Biochemist: One glutamate stands out on this target. It sits on a helix, and two heavy-chain loops of the starting antibody converge on it. The target is the TfoX N-terminal domain-containing protein from Rhodobacterales: MRTQADIRAILERLAEAEPDLTVKGKKTPYLAVNGNMFAFIDPEAALCLRFAEADRAALAAQFGVGPVMQYGAVMRGYVALPSAVISDDARLTELFARCVDRARALKPKPTER
The starting antibody, heavy-chain variable domain then light-chain, is: VH: EVQLVQSGPELKKPGASVKVSCKASGYRLKRYAINWVRQAPGQGLEWMGWILASLGKPTYADDFKGRFVFSLDTSVSTAYLQISSLKAEDTAVYYCERYDFLDNWGQGTLVTVSS VL: DIQVTQSPSSLSASVGDRVTITCITSTDKLNYTNWYQQKPGKVPKLLISGASTLQPGVPSRFSGSGSGTDFTLTISSLQPEDVATYYCLQTLNNFSTFGQGTKVEIK

Co-folded model of the target and the binder:
């Protein structure tokens, strides 16, 4: 069983493969590019990644997972990665690269807190 | 465009060593694992293991622990497979493959080990 | 390591036939299943990722299904250009294993 700190270390490793990504946040560690959040770690130590809707739907079906929820709201585009996926570094790295590529293609947003 | 271009065929004697190169272009080598796959003549595909720059250590399938060494040189975007103490049964085509959604294979490198 | 049994080892079918290829794994833990096509003299090509996700540019007559220990590649209407050897690849906990392969031929 992995803690939030364990998952944060994994997300930091993934971010190191990218030139401009740094994990932010204390309670809810996250990554954003150009103001668009695309990854976060929930309070139960689930790593949640954001994809285009077709990819989200396919991955959710493949993993057998439901919608990602935060504070009672559906987090659109997100998939919570199962432990088996987290344990497969090549697969995890590929999924991360896909969500990064999608996020980099989005229009920049103003940063808001 | 993503490309993986492997070094040319090798003819070796038993006991020699060989180093197969796999030069990546069109992406950053750090972003994706490189798998190595063997195919002996007339045989099926055999997963040898993989290497990812961010993890520091390669992963080898059980049958490939020992004489087979994966490495990376990110400064020239190149992955390597080194095989030492070559045996006749090492005769095969060796593929590098970038694991990702779009799947990219090198063209394969034939290594022939014969007396 | 995951043990994988792919069947059949070869098959011969007519153009238009439905073809089914099966991979059975040694574990019912969540794993990752890919299907590859290799035509004679060519490099392998990914057809299906994650058991059921069709790769871009792959004809819709190819489909994948399965969960647990049993995974299936289906060609709904076999075409002459589908003559190839097909492989499943099972991945769990950083380790992968190819099935033995299925050689598909036209009668």
């Amino acid at each position: 069983m992995r803690t939030q700190a364990d998952i944060r270390a994994i997300l930091e490793r993934l971010a190191e493969a990218e030139p401009d990504l740094t994990v932010k946040g204390k309670k809810t560690p996250y990554l954003a590019v150009n103001g668009n959040m695309f990854a976060f770690i929930d309070p139960e130590a689930a790593l949640c990644l954001r994809f285009a809707e077709a990819d989200r739907a396919a991955l959710a079906a493949q993993f057998g997972v439901g919608p990602v929820m935060q504070y009672g709201a559906v987090m659109r585009g997100y998939v919570a990665l199962p432990s088996a996926v987290i344990s497969d570094d090549a697969r995890l790295t590929e999924l991360f690269a896909r969500c990064v590529d999608r996020a980099r293609a989005l229009k920049p947003k103003p940063t808001e807190r | 465009e993503v490309q993986l271009v492997q070094s040319g065929p090798e003819l070796k004697k038993p006991g020699a060593s060989v180093k197969v190169s796999c030069k990546a272009s069109g992406y950053r080598l750090k972003r994706y694992a490189i798998n190595w796959v063997r195919q002996a003549p007339g045989q099926g595909l055999e997963w040898m293991g993989w290497i990812l720059a961010s993890l520091g250590k390669p992963t080898y399938a059980d049958d490939f622990k020992g004489r087979f060494v994966f490495s990376l040189d990110t400064s020239v975007s190149t992955a390597y497979l080194q095989i030492s103490s070559l045996k006749a049964e090492d005769t095969a085509v060796y593929y590098c493959e970038r694991y990702d959604f779009l799947d990219n294979w090198g063209q394969g490198t034939l290594v022939t080990v014969s007396s | 390591d995951i043990q994988v049994t792919q069947s059949p080892s070869s098959l011969s079918a007519s153009v238009g036939d439905r073809v089914t290829i099966t991979c059975i794994t040694s574990t019912d833990k969540l794993n990752y299943t890919n299907w590859y096509q290799q035509k004679p003299g060519k490099v392998p090509k990914l057809l299906i990722s994650g058991a059921s996700t069709l790769q871009p540019g792959v004809p819709s007559r190819f489909s994948g299904s399965g969960s647990g220990t049993d995974f299936t590649l289906t060609i709904s209407s076999l075409q002459p250009e589908d003559v190839a050897t097909y492989y499943c690849l099972q991945t769990l906990n950083n380790f992968s294993t190819f099935g033995q392969g299925t050689k598909v031929e036209i009668k």
Which residue is that, and what surrounds it?

Structural biologist: It is target Glu94, met by heavy-chain Tyr32 from CDR-H1 and by Tyr99, Asp100 and Phe101 from CDR-H3. Nearby, heavy-chain Arg31 forms salt bridges with target Glu18 and Asp101, while light-chain Asn94 hydrogen-bonds to target Asp89. Numbering runs sequentially along each chain. Structures and effects alike come from computation, with interface scores standing in for any laboratory test.

Biochemist: Take light-chain L30I, in CDR-L1. How does it fare?

Structural biologist: This candidate is less likely to bind, by the model, so the incumbent stays. Leu30 rests against target Pro82. The model doesn't place the variant reliably enough to compare contacts. Both side chains are greasy, so lost hydrophobicity is an unlikely cause, and the reason stays open.

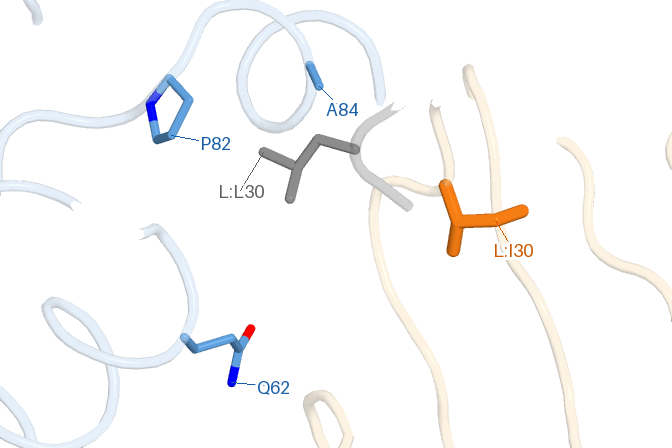
Light-chain L30I laid onto the earlier design's pose, with the old side chain gray, the new one orange, and target Gln62, Pro82 and Ala84 blue. Throughout, dashed lines are the polar contacts of just the one model drawn; the text follows the consensus of the predictions, so the two can differ.

Biochemist: Next, two CDR-H1 substitutions together: heavy-chain R28S and A33V.

Structural biologist: The pair is predicted to be damaging, and neither is kept. Arg28 lies at the edge of target Ala17, Glu18 and Pro19, and Ala33 sits against target Ala90. Again there is no trustworthy variant pose. Serine removes a positive charge near Glu18 and valine adds bulk by Ala90; either could plausibly hurt, but the pair can't be separated.

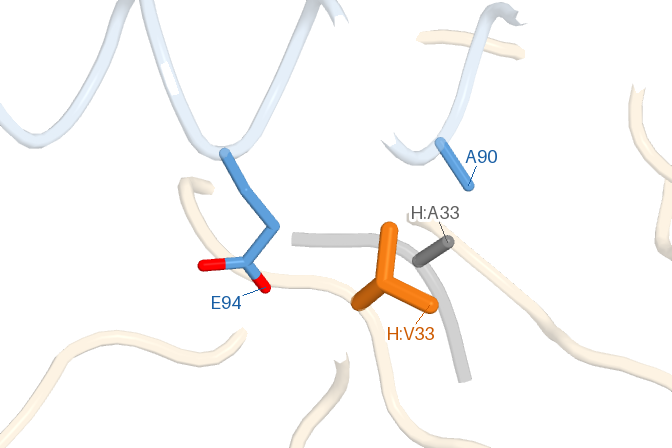
Close-up of heavy-chain A33V with target Ala90 and Glu94.

Biochemist: What about heavy-chain L55F, in CDR-H2?

Structural biologist: It is predicted to be advantageous and becomes part of the incumbent. Leu55 touches target Arg13 and Asp89; Phe55 keeps both and also reaches Leu14. The larger aromatic side chain probably helps by covering more of the surface.

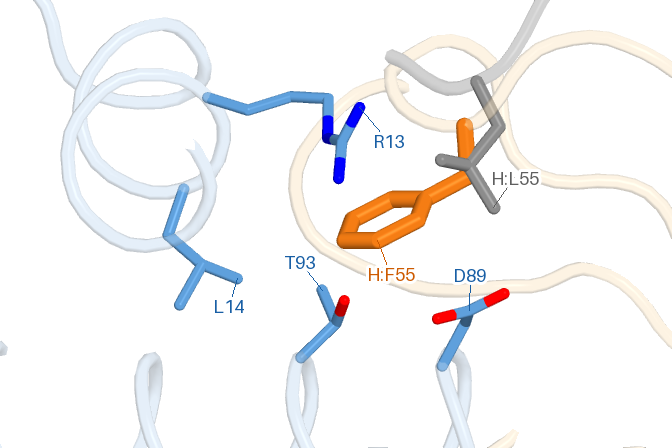
Close-up of heavy-chain L55F with target Arg13, Leu14, Asp89 and Thr93.

Biochemist: And its neighbor, heavy-chain S54A?

Structural biologist: That one is predicted to be tolerated, with no clear change, so the incumbent keeps Ser54. Serine and alanine both make only slight contact with target Arg13. The serine hydroxyl probably contributes little here.

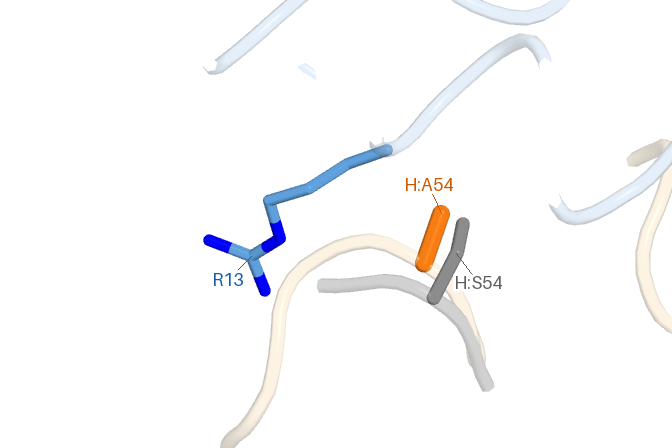
Close-up of heavy-chain S54A with target Arg13.

Biochemist: Now a pair across the chains: heavy-chain D100S in CDR-H3 and light-chain L92G in CDR-L3.

Structural biologist: Together they make the candidate more likely to bind, by the model, and both are carried forward. Position 100 still only grazes target Glu94, and position 92 target Asp88. Removing an acidic side chain beside Glu94 likely eases repulsion, though the glycine may matter too. Light-chain Asn94 also gains a side-chain hydrogen bond to the backbone of target Ser87.

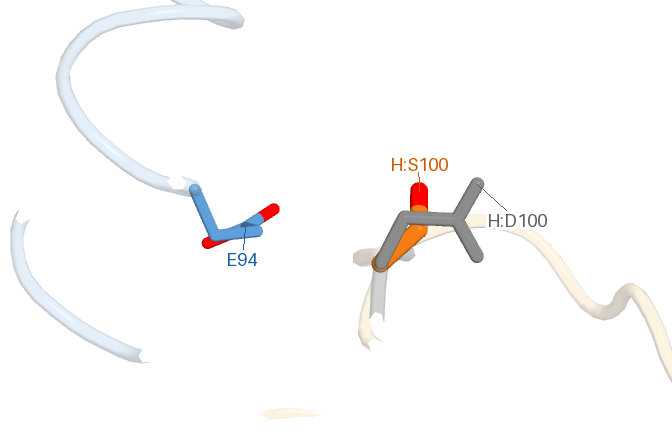
Close-up of heavy-chain D100S with target Glu94.

Biochemist: Suppose the light chain takes L30V and G92R.

Structural biologist: This pair is predicted to be severely damaging, and the incumbent stands. Leu30 had been touching target Phe63, Pro82 and Ala84; Val30 holds none of them. Arg92 finds no lasting partner either, despite acidic Asp88 nearby. On the heavy chain, Trp50 leaves target Ala90 and Phe101 loses its backbone hydrogen bond to Glu94. Valine's smaller size may explain the lost contacts at 30, but the blame can't be divided.

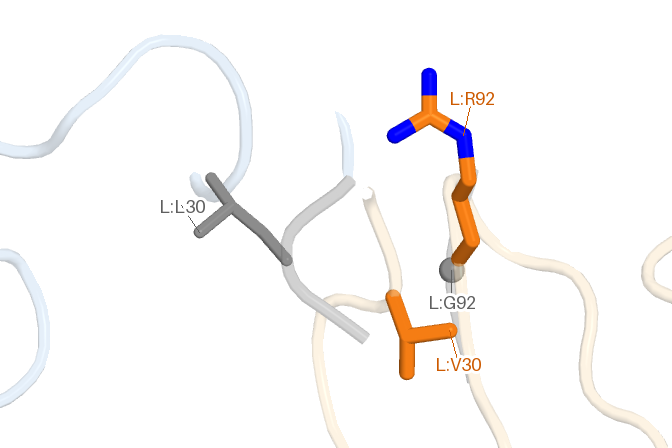
Light-chain L30V and G92R, with the old binder laid onto the new pose and no target residue close enough to be drawn.

Biochemist: Three heavy-chain substitutions at once, then: S54V and P58T in CDR-H2, with F101S in CDR-H3.

Structural biologist: By the model, this candidate is far more likely to bind, and all three enter the incumbent. Val54 keeps a backbone hydrogen bond to target Arg13 and adds contact with Leu14. Position 58 touches nothing before or after. Ser101 gives up Phe101's contact with target Arg98, but keeps the backbone hydrogen bond to Glu94 and adds a side-chain one. Heavy-chain Lys57 also gains a salt bridge with target Asp89. A small polar residue plausibly suits Glu94 better than phenylalanine, yet no single substitution can claim the gain.

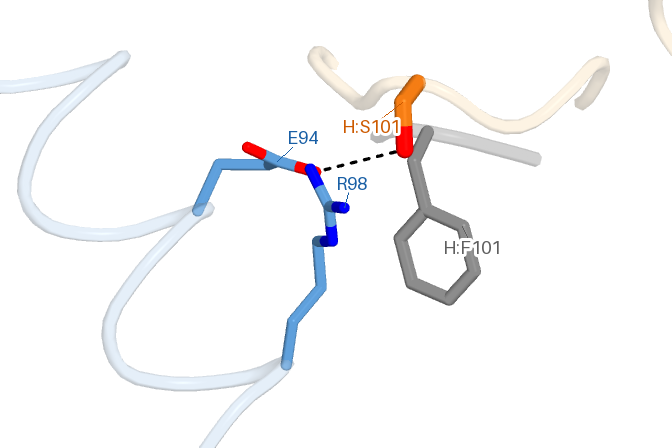
Close-up of heavy-chain F101S with target Glu94 and Arg98.

Biochemist: Back to position 55 of the heavy chain, with F55H.

Structural biologist: Histidine is predicted to be damaging there, so Phe55 stays. His55 gains a hydrogen bond to target Arg13 but loses Leu14 and Asp89. Neighboring Val54 also lets go of Leu14 and of its backbone hydrogen bond to Arg13. The likely reason is that a smaller, more polar ring covers the greasy part of this patch less well.

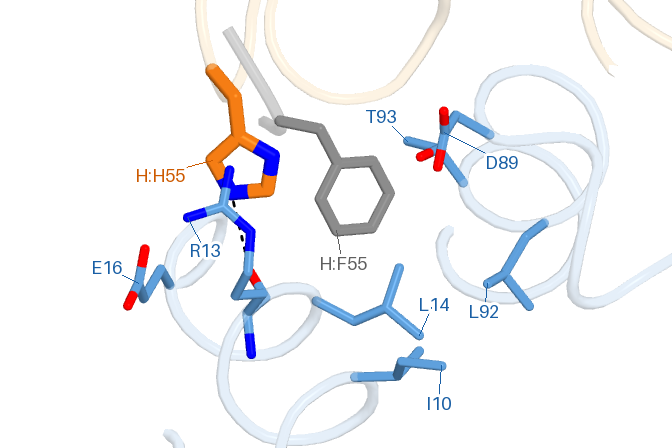
Close-up of heavy-chain F55H with target Ile10, Arg13, Leu14, Glu16, Asp89, Leu92 and Thr93.

Biochemist: Next, heavy-chain S101D with light-chain N31P and G92V.

Structural biologist: The trio is predicted to be tolerated, neither better nor worse overall, and the incumbent is unchanged. Asp101 forms a salt bridge with target Arg98 but loses both hydrogen bonds to Glu94, whose negative charge it now faces. Pro31 gives up a backbone hydrogen bond to target Gln62, and Val92 loses a slight contact with Asp88. Attraction to Arg98 may offset repulsion from Glu94, though three changes are mixed here.

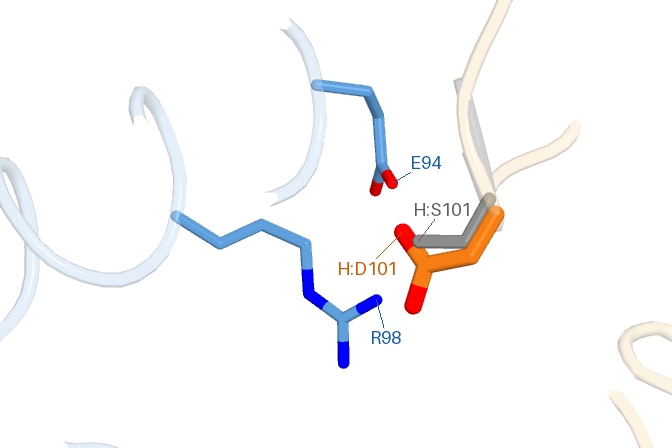
Close-up of heavy-chain S101D with target Glu94 and Arg98.

Biochemist: How about two arginines, heavy-chain Y99R and light-chain G50R?

Structural biologist: Much less likely to bind, by the model; neither is kept. Tyr99 touches target Ala90, Arg91 and Glu94. Arg99 gains salt bridges with Asp88 and Glu94 and keeps Ala90, but loses Arg91. Light-chain Arg50 ends up near target Arg98, a clash of like charges that may contribute. Ser101 and light-chain Asn94 also lose hydrogen bonds, to Glu94 and Asp89 respectively. The new salt bridges evidently don't make up the difference in the model.

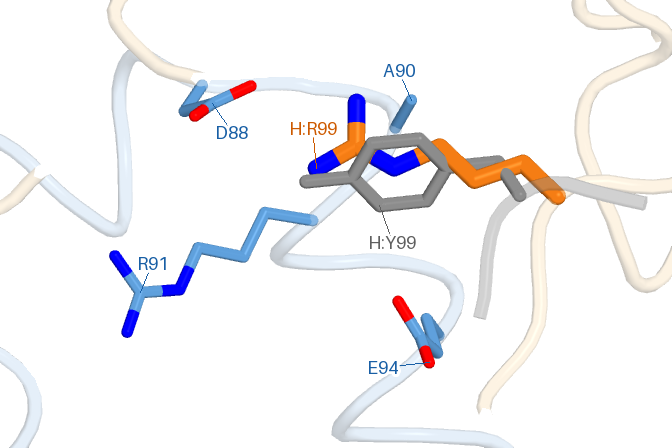
Close-up of heavy-chain Y99R with target Asp88, Ala90, Arg91 and Glu94.

Biochemist: And two tryptophans on the heavy chain, R28W and L52W?

Structural biologist: The pair is predicted to be strongly damaging, and the incumbent holds. Trp28 covers target Ala17, Glu18 and Pro19 but loses Arg28's side-chain hydrogen bond to the backbone of Ala17. Trp52 keeps Thr93 and trades Asp89 for Leu14, while Val54 loses Leu14. Bulky Trp52 may be displacing Val54, but the two substitutions aren't separated.

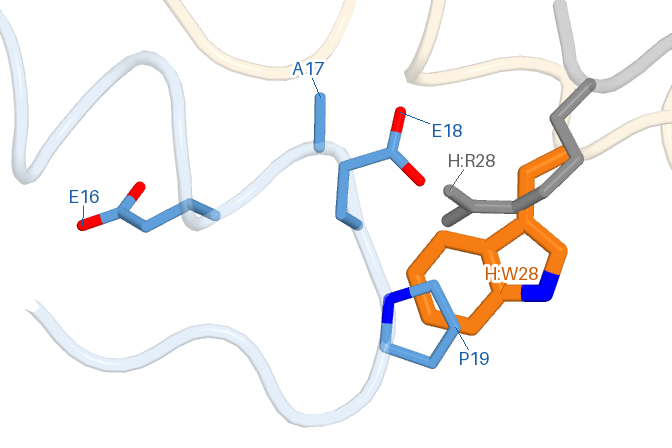
Close-up of heavy-chain R28W with target Glu16, Ala17, Glu18 and Pro19.

Biochemist: Position 52 again: heavy-chain L52P, alongside light-chain N31M.

Structural biologist: This candidate too is far less likely to bind, by the model, and is dropped. Pro52 loses target Thr93 and only brushes Asp89. Met31 loses the backbone hydrogen bond to target Gln62. Around them, Lys57 loses its salt bridge with Asp89, and Val54 its contact with Leu14. Proline is smaller than leucine and more rigid, which may disturb the loop, but Met31 could share the blame.

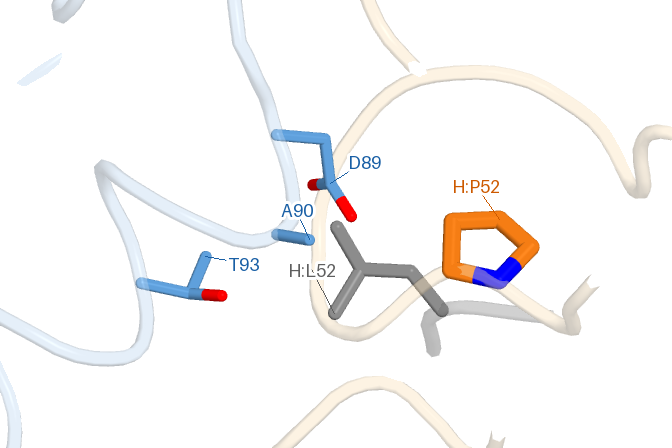
Close-up of heavy-chain L52P with target Asp89, Ala90 and Thr93.

Biochemist: Then heavy-chain K30I and I34T, both in CDR-H1.

Structural biologist: Together they are predicted to be advantageous, and both join the incumbent. Lys30 has no lasting contact, whereas Ile30 settles against target Ala17. Position 34 touches nothing in either version. A greasy side chain plausibly suits Ala17 better than a charged one, though Thr34 may act indirectly.

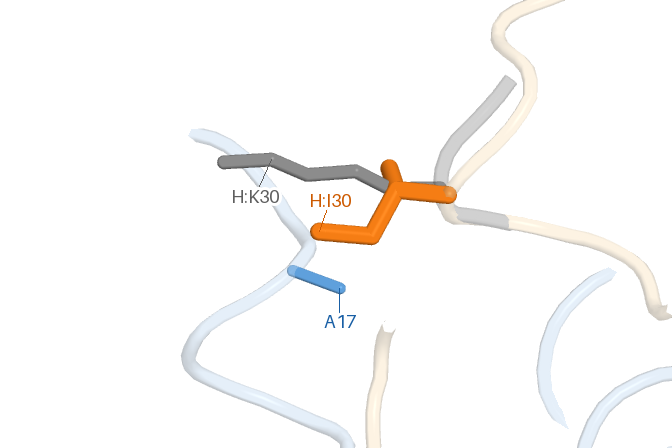
Close-up of heavy-chain K30I with target Ala17.

Biochemist: On the light chain, N31G with N93G?

Structural biologist: Predicted to be tolerated, with no clear gain or loss, so both asparagines remain. Gly31 lightly touches target Arg91, where Asn31 has no lasting contact. Gly93 keeps a faint contact with Asp88 but not with Ser87. Neighboring Asn94 loses a backbone hydrogen bond to Asp88. The two replaced side chains probably contribute little.

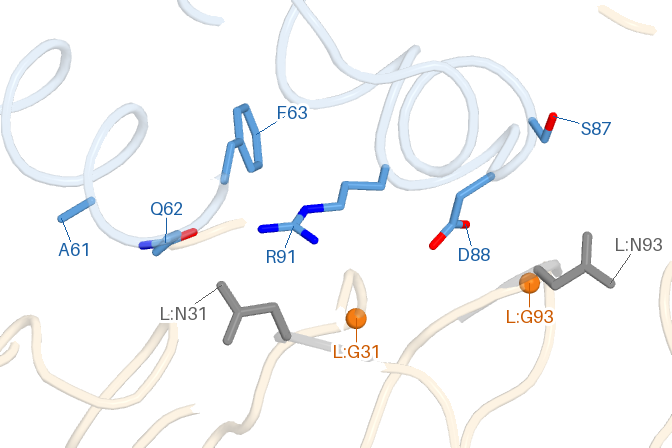
Close-up of light-chain N31G and N93G with target Ala61, Gln62, Phe63, Ser87, Asp88 and Arg91.

Biochemist: Finally, heavy-chain I30K with light-chain L30I and G92I.

Structural biologist: The trio is less likely to bind, by the model, and the incumbent stays. Heavy-chain Lys30 only skims target Ala17, which fits a preference for a greasy side chain there. Light-chain position 30 makes no lasting contact either way, and Ile92 loses a slight touch on Asp88. The light-chain changes could still contribute.

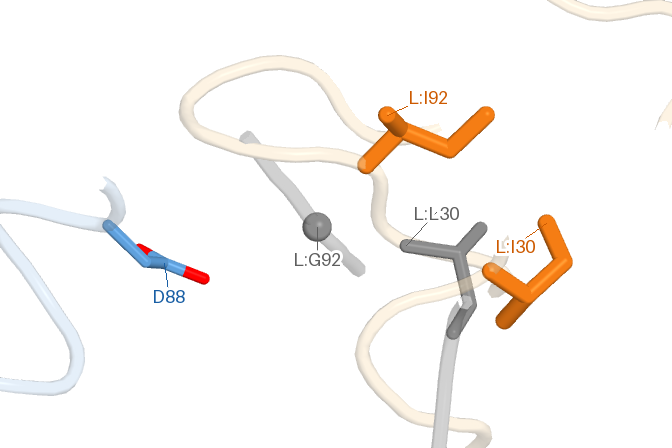
Close-up of light-chain L30I and G92I with target Asp88.

Biochemist: So which design stands at the end?

Structural biologist: The one that gained K30I and I34T. It also carries L55F, S54V, P58T, D100S and F101S on the heavy chain and L92G on the light, and is predicted to be far more likely to bind than the start: VH: EVQLVQSGPELKKPGASVKVSCKASGYRLIRYATNWVRQAPGQGLEWMGWILAVFGKTTYADDFKGRFVFSLDTSVSTAYLQISSLKAEDTAVYYCERYSSLDNWGQGTLVTVSS VL: DIQVTQSPSSLSASVGDRVTITCITSTDKLNYTNWYQQKPGKVPKLLISGASTLQPGVPSRFSGSGSGTDFTLTISSLQPEDVATYYCLQTGNNFSTFGQGTKVEIK

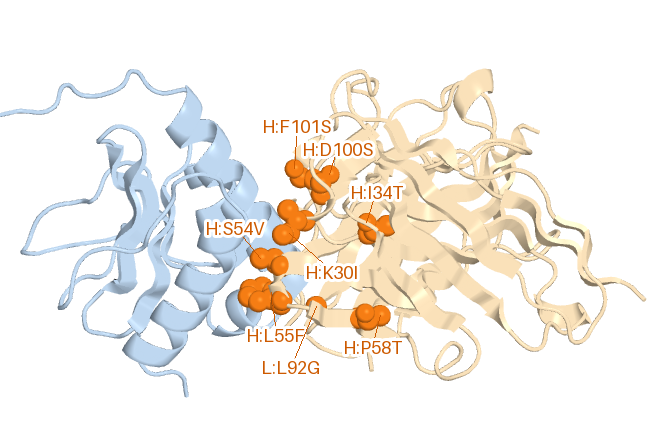
The whole final complex, with the target pale blue, the binder pale orange, and side chains that differ from the start shown as orange spheres.

Biochemist: What, then, does this target want from a binder?

Structural biologist: The predictions favor a heavy chain that does most of the work. At 55 they favor a large aromatic: phenylalanine over leucine or histidine, against target Arg13, Leu14 and Asp89. Leucine looks best at 52, since tryptophan and proline both came with large predicted losses, albeit in pairs. Greasy residues appear to suit 54 and 30, near Leu14 and Ala17, though valine and isoleucine each arrived with other changes.

Around Glu94, the model favors Tyr99 and small polar serines at 100 and 101. Acidity at 100 looks unhelpful, while aspartate at 101 is tolerated in company, perhaps because Arg98 is near. Arg31 should keep its salt bridges with Glu18 and Asp101; it was never varied, so that rests on contacts alone.

On the light chain, Asn94 is worth keeping for its hydrogen bonds to Asp89, and glycine at 92 is a sound default. Avoid adding arginine near Arg98, and don't assume that a new salt bridge repays lost contacts.